# Redesigning a minibinder against a phosphogluconate dehydrogenase domain protein

Our target is the phosphogluconate dehydrogenase NAD-binding putative C-terminal domain-containing protein from Pseudomonadota.

Target sequence: MLLGGVRANALARALTDWGMDAKVVSDRIGVASAIKMCRSVMIKGLEALVIESYSTARAYGVEDHVLPTLQETFPGIDWSAQGAYFFSRVAQHGQRRAEEMRESAHTVREAGFEPFMAAAIAEKQQWVADQAKAGVLAGVPKGAPWQAYADALLAAGKP

Starting minibinder: ERVLFTVKLSDGSTVVVIDKDPTAVYLLILDPHGDDEKDATIAVTFPSERARAEFLRAMRGLQ

In silico complex, binder last:
Amino acid sequence: MLLGGVRANALARALTDWGMDAKVVSDRIGVASAIKMCRSVMIKGLEALVIESYSTARAYGVEDHVLPTLQETFPGIDWSAQGAYFFSRVAQHGQRRAEEMRESAHTVREAGFEPFMAAAIAEKQQWVADQAKAGVLAGVPKGAPWQAYADALLAAGKP
Amino acid sequence: ERVLFTVKLSDGSTVVVIDKDPTAVYLLILDPHGDDEKDATIAVTFPSERARAEFLRAMRGLQ
């Protein structure tokens, strides 16, 4: 298993030492693939929604009226911290996220649904990736609050 | 193929145990922080049906 390297290799080695044949395999195995793709649509979908919603709220100066209502409605999520994490992940990995979401759109279509959301998610992630490649986010430090990402994207995101 | 059960590991990872055949399973390992590009699938083959059953029992005990 090649997830971040060390942990995946250690687990496969431990299983092999116990007399089992353990191999990391393709993501395209039936039920496992379906689980991963449905999970990906939700995770990457929330990323894209946060980027669009928070940046829009920031542009209008209304985030202090929006985020507290999200926190009250969905108290199990720290929307400020989760937002910062989501911005940072798309800033770092948006190109790969966009490509993977285009693959997930095929899974959605194979299940019989038009992948409106998966396609839109891919476009938003691609756009952030393009801004990152252009250096728009170069001044945003690690651990920055979500507002720093949003402000950088707004400054560059001319219509 | 169907999900037999899931367990959460101490590092926050989720392992989805998937039936493959009487001497094998898939383990789908989900990243604890939602970085789904770090998710992976391991195919595990056991020397016998009994070895598989004992492994599954041990895994279930982690719940």
């Amino acid at each position: 298993m090649l997830l971040g390297g060390v942990r995946a290799n250690a687990l496969a080695r431990a299983l092999t030492d116990w007399g089992m044949d353990a191999k990391v395999v393709s993501d395209r195995i039936g039920v496992a693939s379906a689980i991963k793709m449905c999970r990906s649509v939700m995770i990457k979908g929330l990323e894209a929604l946060v980027i669009e919603s928070y940046s829009t709220a920031r542009a209008y100066g209304v985030e202090d009226h929006v985020l507290p209502t999200l926190q009250e409605t969905f108290p199990g999520i720290d929307w400020s911290a989760q937002g910062a994490y989501f911005f940072s992940r798309v800033a770092q990995h948006g190109q790969r996220r966009a490509e993977e979401m285009r693959e997930s759109a095929h899974t959605v279509r194979e299940a019989g649904f038009e992948p409106f959301m998966a396609a839109a998610i891919a476009e938003k992630q691609q756009w952030v990736a393009d801004q990152a490649k252009a250096g728009v986010l170069a001044g945003v430090p690690k651990g920055a609050p979500w507002q720093a990402y949003a402000d950088a994207l707004l400054a560059a995101g001319k219509p | 193929e169907r999900v037999l059960f899931t367990v959460k590991l101490s590092d926050g990872s989720t392992v989805v145990v998937i039936d493959k055949d009487p001497t094998a399973v898939y383990l789908l390992i989900l990243d604890p922080h939602g970085d789904d590009e770090k998710d992976a699938t391991i195919a595990v083959t056991f020397p016998s049906e009994r070895a598989r059953a004992e492994f599954l029992r041990a895994m279930r005990g982690l719940q």

Every structure and binding effect I describe is computed rather than measured.

## I42Y

We begin on the binder's fourth strand, where I42Y replaces an isoleucine resting against target Leu11 and Ala22.

The binder bearing I42Y is predicted to stick about as well as the starting design, which remains the running best. The tyrosine lies against target Lys23 and Val24 instead, so it probably just trades one patch for another of similar value.

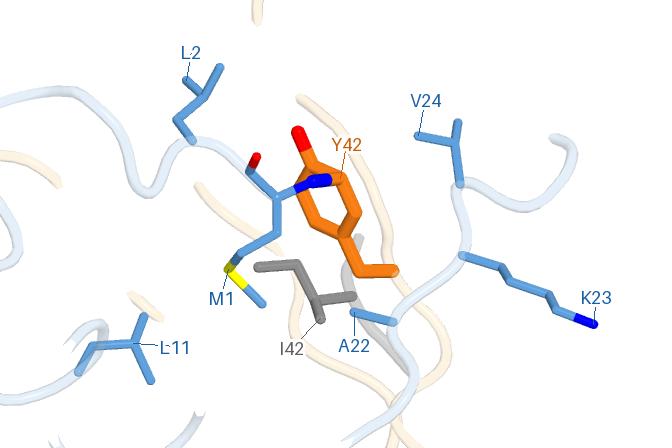
I42Y near target Leu11, Ala22, Lys23 and Val24, with the old side chain gray, the new one orange and target residues blue. Only one of the repeated predictions is pictured each time, with dashes for its possible hydrogen bonds; the discussion ignores those that don't recur across predictions.

## G34M, T41V and A43R

G34M replaces a loop glycine that grazes target Arg39 and Ile43. T41V and A43R alter fourth-strand residues whose backbones hydrogen-bond to target Val25 and Lys23, respectively.

This variant is predicted to bind better, and becomes the running best. The strand pairing survives, while the methionine reaches target Leu46, Gln82 and Phe86. Covering that largely hydrophobic patch is a plausible gain, though we cannot divide the credit among the three changes.

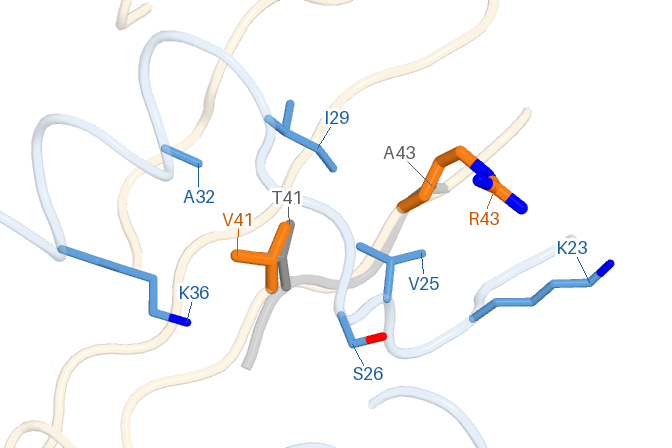
T41V and A43R beside target Lys23 and Val25.

## E1P, H33M and K38R

Now three changes in the binder's loops: E1P, H33M and K38R. Here Glu1 only brushes target Val31, His33 has no lasting partner, and Lys38 lies against target Leu3 and Gly4.

The predicted effect on affinity is detrimental, so we drop them. The proline and methionine make only glancing contacts, and the arginine keeps target Gly4 but loses Leu3. The contacts single out no culprit.

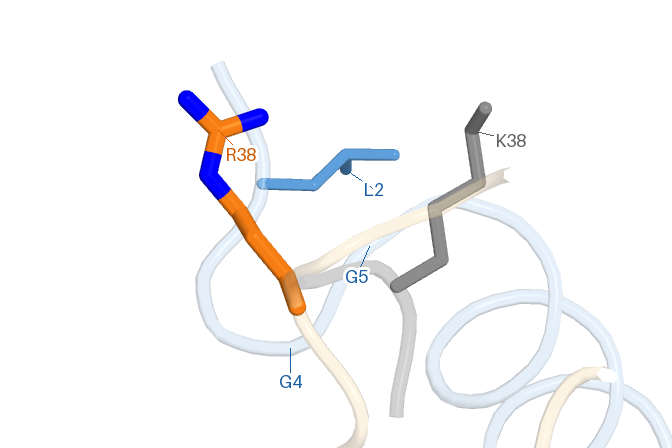
K38R near target Gly4, with the old binder laid onto the new pose.

## I18Y, R43W and V44W

I18Y replaces a second-strand contact with target Ala32. On the fourth strand, R43W changes the residue beside target Lys23 and Val25, and V44W the one touching target Met20.

What these changes do, basically, is sharply reduce predicted binding, and we discard them. No reliable pose emerges, so we have no contacts to inspect. Three bulky aromatic side chains may be more than this face can accommodate.

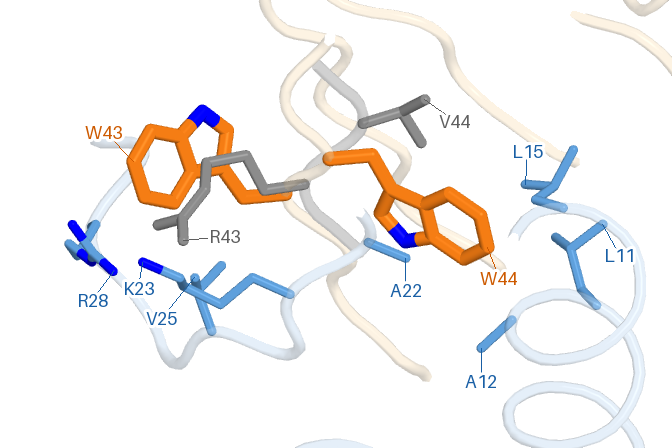
V44W and R43W with target Leu15, Lys23 and Val25.

## E37R

E37R reverses a charge in the binder loop between strands three and four. The glutamate forms salt bridges with target Lys44, Arg96 and Arg97, although target Glu100 is also close.

The binder bearing E37R is expected to stick less well than the running best, and is set aside. The arginine touches target Arg96, with its positive charge near both that residue and target Arg89. This basic patch seems to prefer an acid.

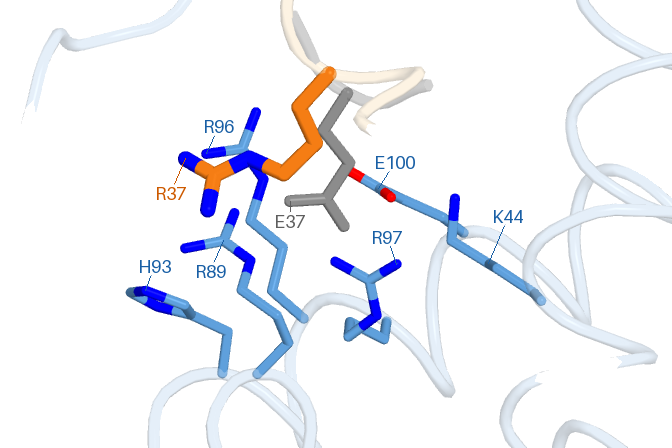
E37R among target Lys44, Arg89, Arg96 and Arg97.

## E37K and V44H

This candidate puts lysine in place of that same bridging glutamate, E37K, and adds V44H at the strand contact with target Met20.

The variant binds far worse in the prediction, so neither change stays. The pose shifts. The lysine pairs with target Glu100 but sits near the like charge of Arg96, and the histidine finds no stable contact. Both lost salt bridges and lost hydrophobic contact could contribute.

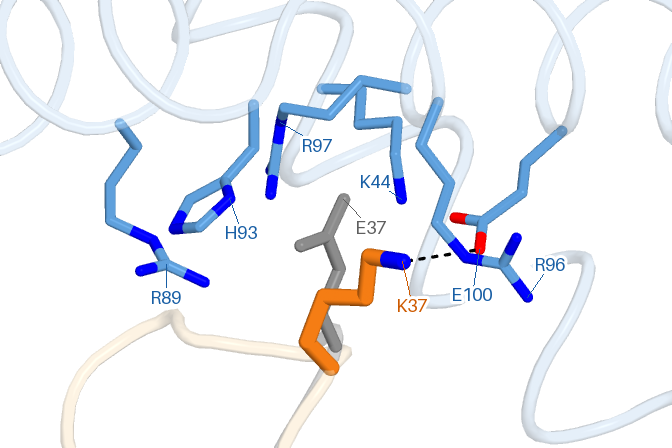
E37K with target Arg96, Arg97 and Glu100.

## E1K and V16T

E1K reverses the charge of the binder's first side chain, which skims target Val31. V16T adds a hydroxyl on the second strand, at the fringe of target Ile35.

The computed effect on affinity is detrimental, and the running best stands. Both new residues remain marginal, while binder Met34 trades target Gln82 for Ile43 and binder Asp35 leaves target Tyr85. The local contacts don't explain the loss.

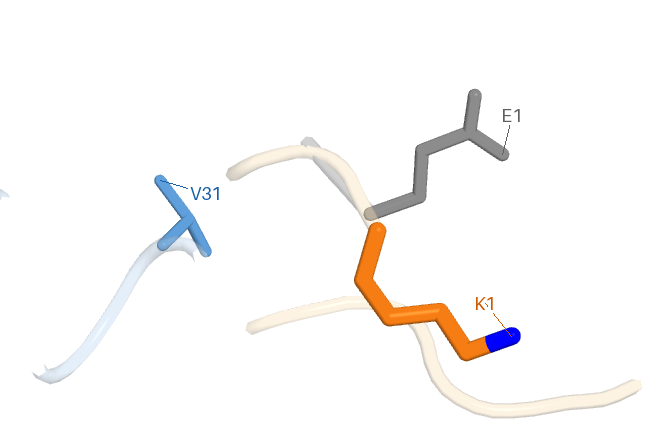
E1K beside target Val31.

## D21G and R50E

D21G removes an acid from the binder's second strand, and R50E reverses a charge on its helix. Neither original residue has a consistent contact with the target.

What the pair does is boost predicted binding, so we carry both forward. The new residues also lack steady contacts, but binder Glu1 now lies against target Gly30, and binder Tyr26 hydrogen-bonds to target Asp27. The benefit may be indirect, through backbone adjustment or overall charge.

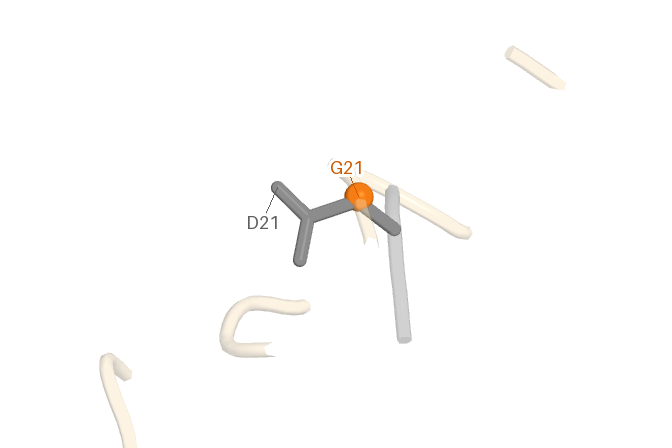
D21G, with no target residue close enough to be drawn.

## E1G

In this running best, binder Glu1 nestles against target Gly30 and Val31, and hydrogen-bonds to the latter's backbone. E1G removes its side chain.

The binder bearing E1G is predicted to stick far less well, so glutamate stays. Glycine hardly reaches target Val31, and binder Tyr26 loses its bond to target Asp27. The glutamate may pin down this edge of the interface, which would also fit the earlier losses involving proline and lysine here.

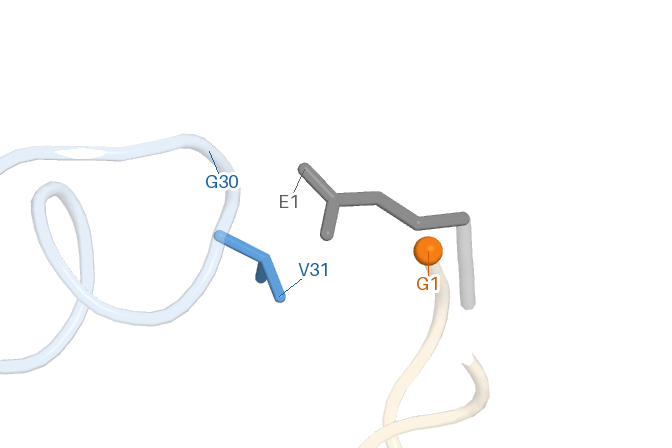
E1G beside target Gly30 and Val31.

## L9V and D36E

L9V trims a first-strand residue with no regular target partner. D36E lengthens a loop acid that hydrogen-bonds to target Ser40, touches Ile43 and pairs with Lys44.

This variant is predicted to bind about as well as the running best, which we keep. The valine stays off the interface, and the glutamate retains the old partners while adding target Arg97. Perhaps the cost of ordering a longer side chain offsets the extra salt bridge.

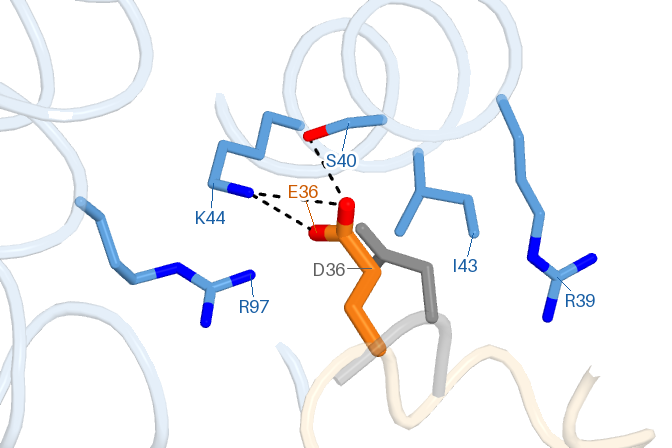
D36E with target Ser40, Ile43, Lys44 and Arg97.

## L9V, I18N and K38R

Here L9V, away from the interface, joins I18N and K38R. Binder Ile18 covers target Val31 and Ala32, and binder Lys38 touches target Gly4.

The expected effect on affinity is strongly detrimental, and the candidate is dropped. Asparagine and arginine make only faint contacts, and binder Glu1 loses its packing against target Gly30 and Val31. I suspect the polar asparagine suits that nonpolar patch poorly, but it is not tested alone.

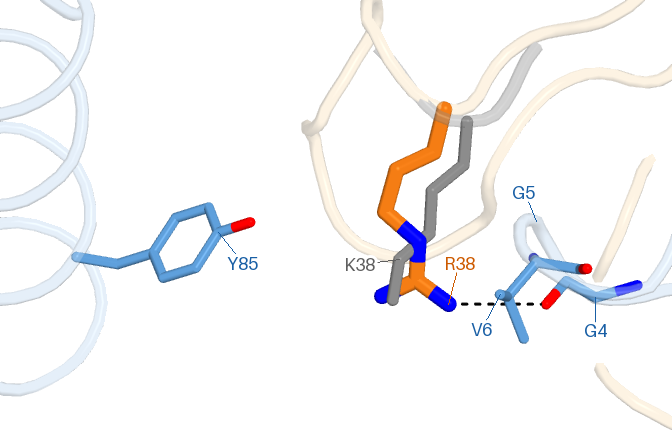
K38R near target Gly4, Gly5 and Tyr85.

## H33R and R43E

H33R replaces a loop histidine just within reach of target Arg39. R43E reverses the charge of the strand residue that pairs with target Lys23's backbone and touches Val25.

What these changes do is greatly reduce modelled binding, so we keep neither. Yet the local contacts look attractive: the arginine makes a backbone hydrogen bond with target Gln82 and touches Tyr85, and the glutamate adds a salt bridge to target Lys23. Contacts lost at binder Glu1 and Tyr26 may outweigh those gains.

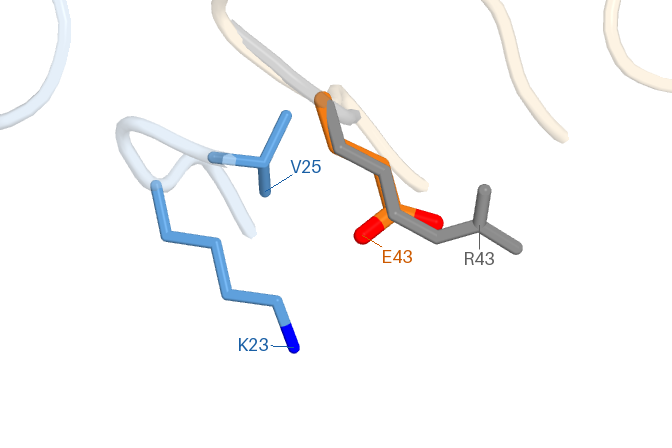
R43E beside target Lys23 and Val25.

## V15Y, H33Y and E37Y

Next come three tyrosines: V15Y, H33Y and E37Y. Binder Val15, on the second strand, has no settled contact; binder His33 skims target Arg39; and binder Glu37 bridges target Arg89, Arg96 and Arg97.

The binder bearing all three is predicted to stick far worse than the running best, and we leave it behind. In a shifted pose, Tyr15 meets target Leu11, Tyr33 hydrogen-bonds to target Gln82, and Tyr37 to target Lys36 and Ser104. These contacts apparently cannot repay the lost salt bridges and the release of binder Glu1.

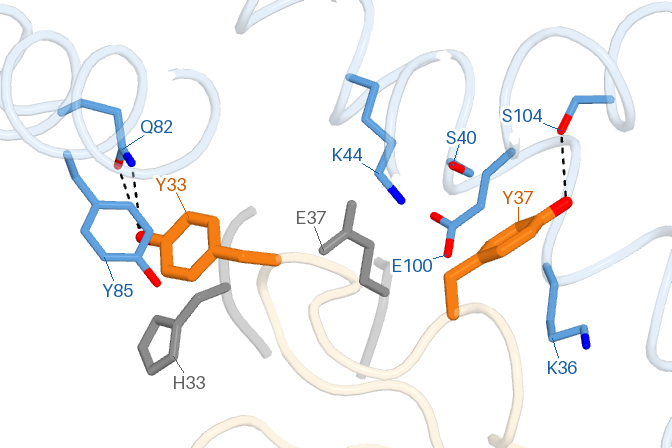
E37Y and H33Y near target Lys36, Gln82, Tyr85 and Ser104, with the old binder laid onto the new pose.

## L28I

L28I moves the branch point of a third-strand side chain lying against target Ile35 and Lys36.

The L28I variant is computed to bind worse, so leucine stays. Isoleucine keeps target Ile35 but exchanges Lys36 for Ala32. With size and hydrophobicity so similar, shape is the likely issue: leucine may fit this target helix more closely.

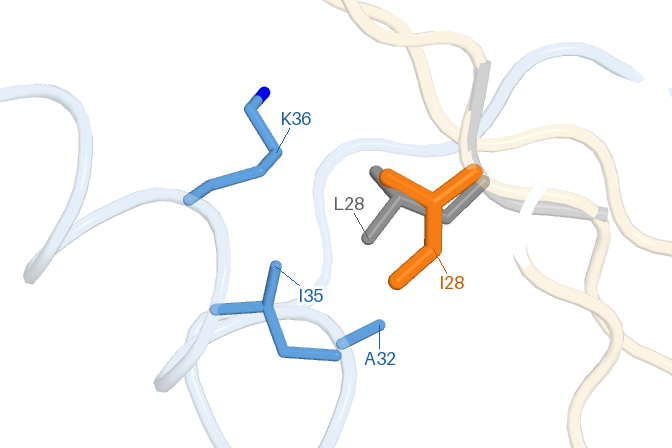
L28I against target Ala32, Ile35 and Lys36.

## K38R

Now we see K38R by itself, replacing the loop lysine that touches target Gly4.

Essentially no effect on affinity is expected, and the running best is unchanged. Arginine keeps that contact and hydrogen-bonds to target Tyr85, but approaches the positive target Arg89, so gain and cost may cancel. This suggests that K38R alone does not account for the earlier losses that included it.

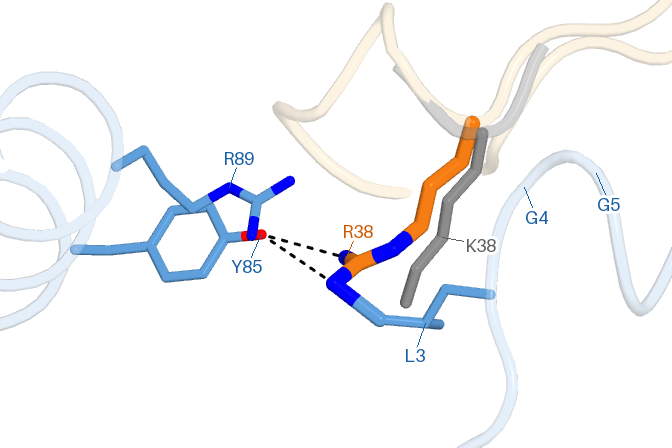
K38R with target Gly4, Tyr85 and Arg89.

## M34G and R43E

M34G removes the methionine touching target Leu46, Ile77, Gln82 and Phe86. R43E again places an acid on the strand beside target Lys23 and Val25.

What this pair does, basically, is reduce predicted binding, and it goes no further. The glutamate forms its salt bridge with target Lys23, but glycine leaves the methionine's patch uncovered, and binder Tyr26 loses target Asp27. Either change could be responsible, since both candidates containing R43E fall behind.

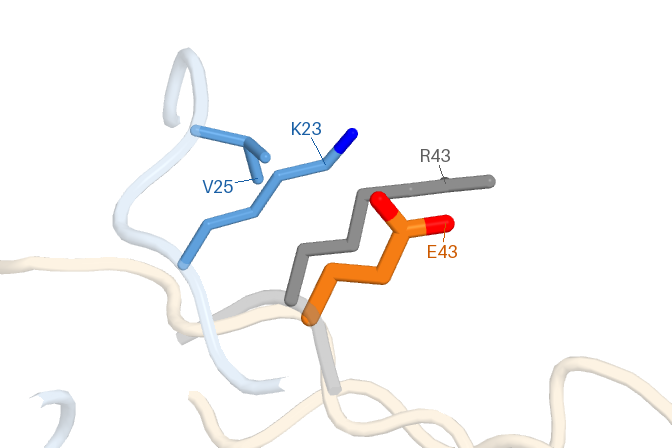
R43E with target Lys23 and Val25.

## H33T

H33T puts a smaller polar residue in the binder loop, where histidine has only a passing contact with target Arg39.

The binder bearing H33T is predicted to stick about as well as the running best, so we retain histidine. Threonine merely grazes target Arg39 and Ile43. Probably neither side chain contributes much.

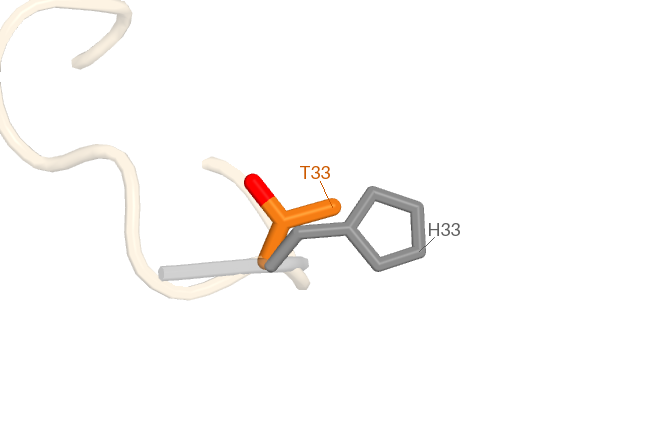
H33T, with no target residue near enough to appear.

## M34T

M34T puts a short, hydroxyl-bearing side chain where the loop methionine reaches target Leu46, Ile77, Gln82 and Phe86.

The M34T variant is predicted to bind better, and becomes the running best. Threonine touches target Ile43 and Phe86 and hydrogen-bonds to Gln82. It may suit this mixed surface because it offers packing that glycine cannot, along with a polar bond and less flexibility than methionine.

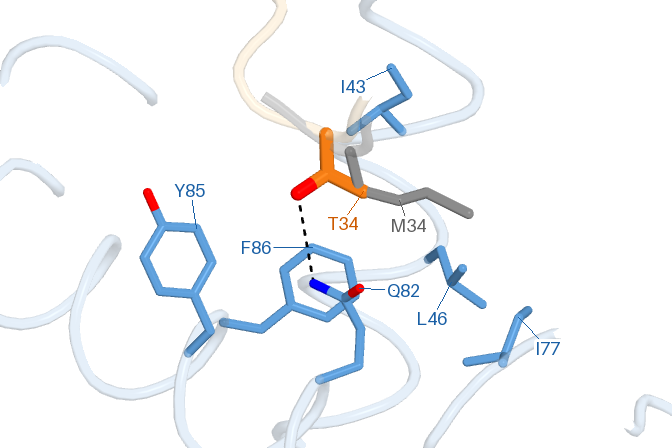
M34T among target Ile43, Gln82 and Phe86.

## K38R and A40G

K38R now replaces a loop lysine with no persistent target contact. A40G removes a fourth-strand methyl group that lightly touches target Ala8.

The predicted effect on affinity is strongly detrimental, and we keep neither change. The arginine lies against the like-charged target Arg96, the glycine makes only slight contacts, and hydrogen bonds to target Asp27 and Tyr85 disappear. Since K38R alone was neutral before M34T, glycine loosening the strand is plausible, though repulsion may contribute too.

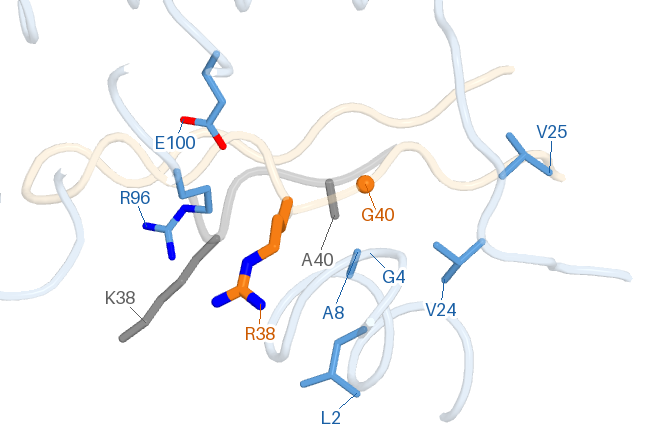
K38R and A40G near target Ala8, Val25 and Arg96, with the old binder laid onto the new pose.

## D21G, G34T, T41V, A43R and R50E together

Our best design overall is the one made by M34T. It differs from the start by these five changes, and is predicted to bind far better.

Final sequence: ERVLFTVKLSDGSTVVVIDKGPTAVYLLILDPHTDDEKDAVIRVTFPSEEARAEFLRAMRGLQ

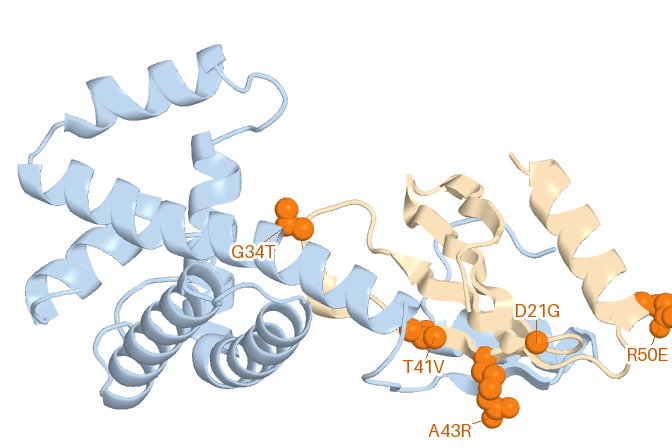
The final complex, with the target pale blue, the binder pale orange and side chains that differ from the start as orange spheres.

So what does this target want? The predictions favor a binder strand whose positions 41, 43 and 45 pair, backbone to backbone, with target Val25, Lys23 and Asp21. Around it, they favor modest hydrophobic side chains: binder Ile18 against target Val31 and Ala32, Leu28 against target Ile35 and Lys36, and Val44 against target Met20.

In the binder's loop, they favor threonine at 34, between target Ile43, Gln82 and Phe86, and acids facing the target's basic residues: aspartate or glutamate at 36, and glutamate at 37. At the edge, they favor keeping binder Glu1 against target Gly30 and Val31, with binder Tyr26 bonded to target Asp27.

The predictions argue against a positive charge at binder position 37, glycine at 1 and isoleucine at 28. Less certainly, because the changes came in groups, they disfavor a polar residue at 18, glycine at 40, glutamate at 43 and several large aromatics at once. And they suggest judging any new contact by what the rest of the interface gives up to make it.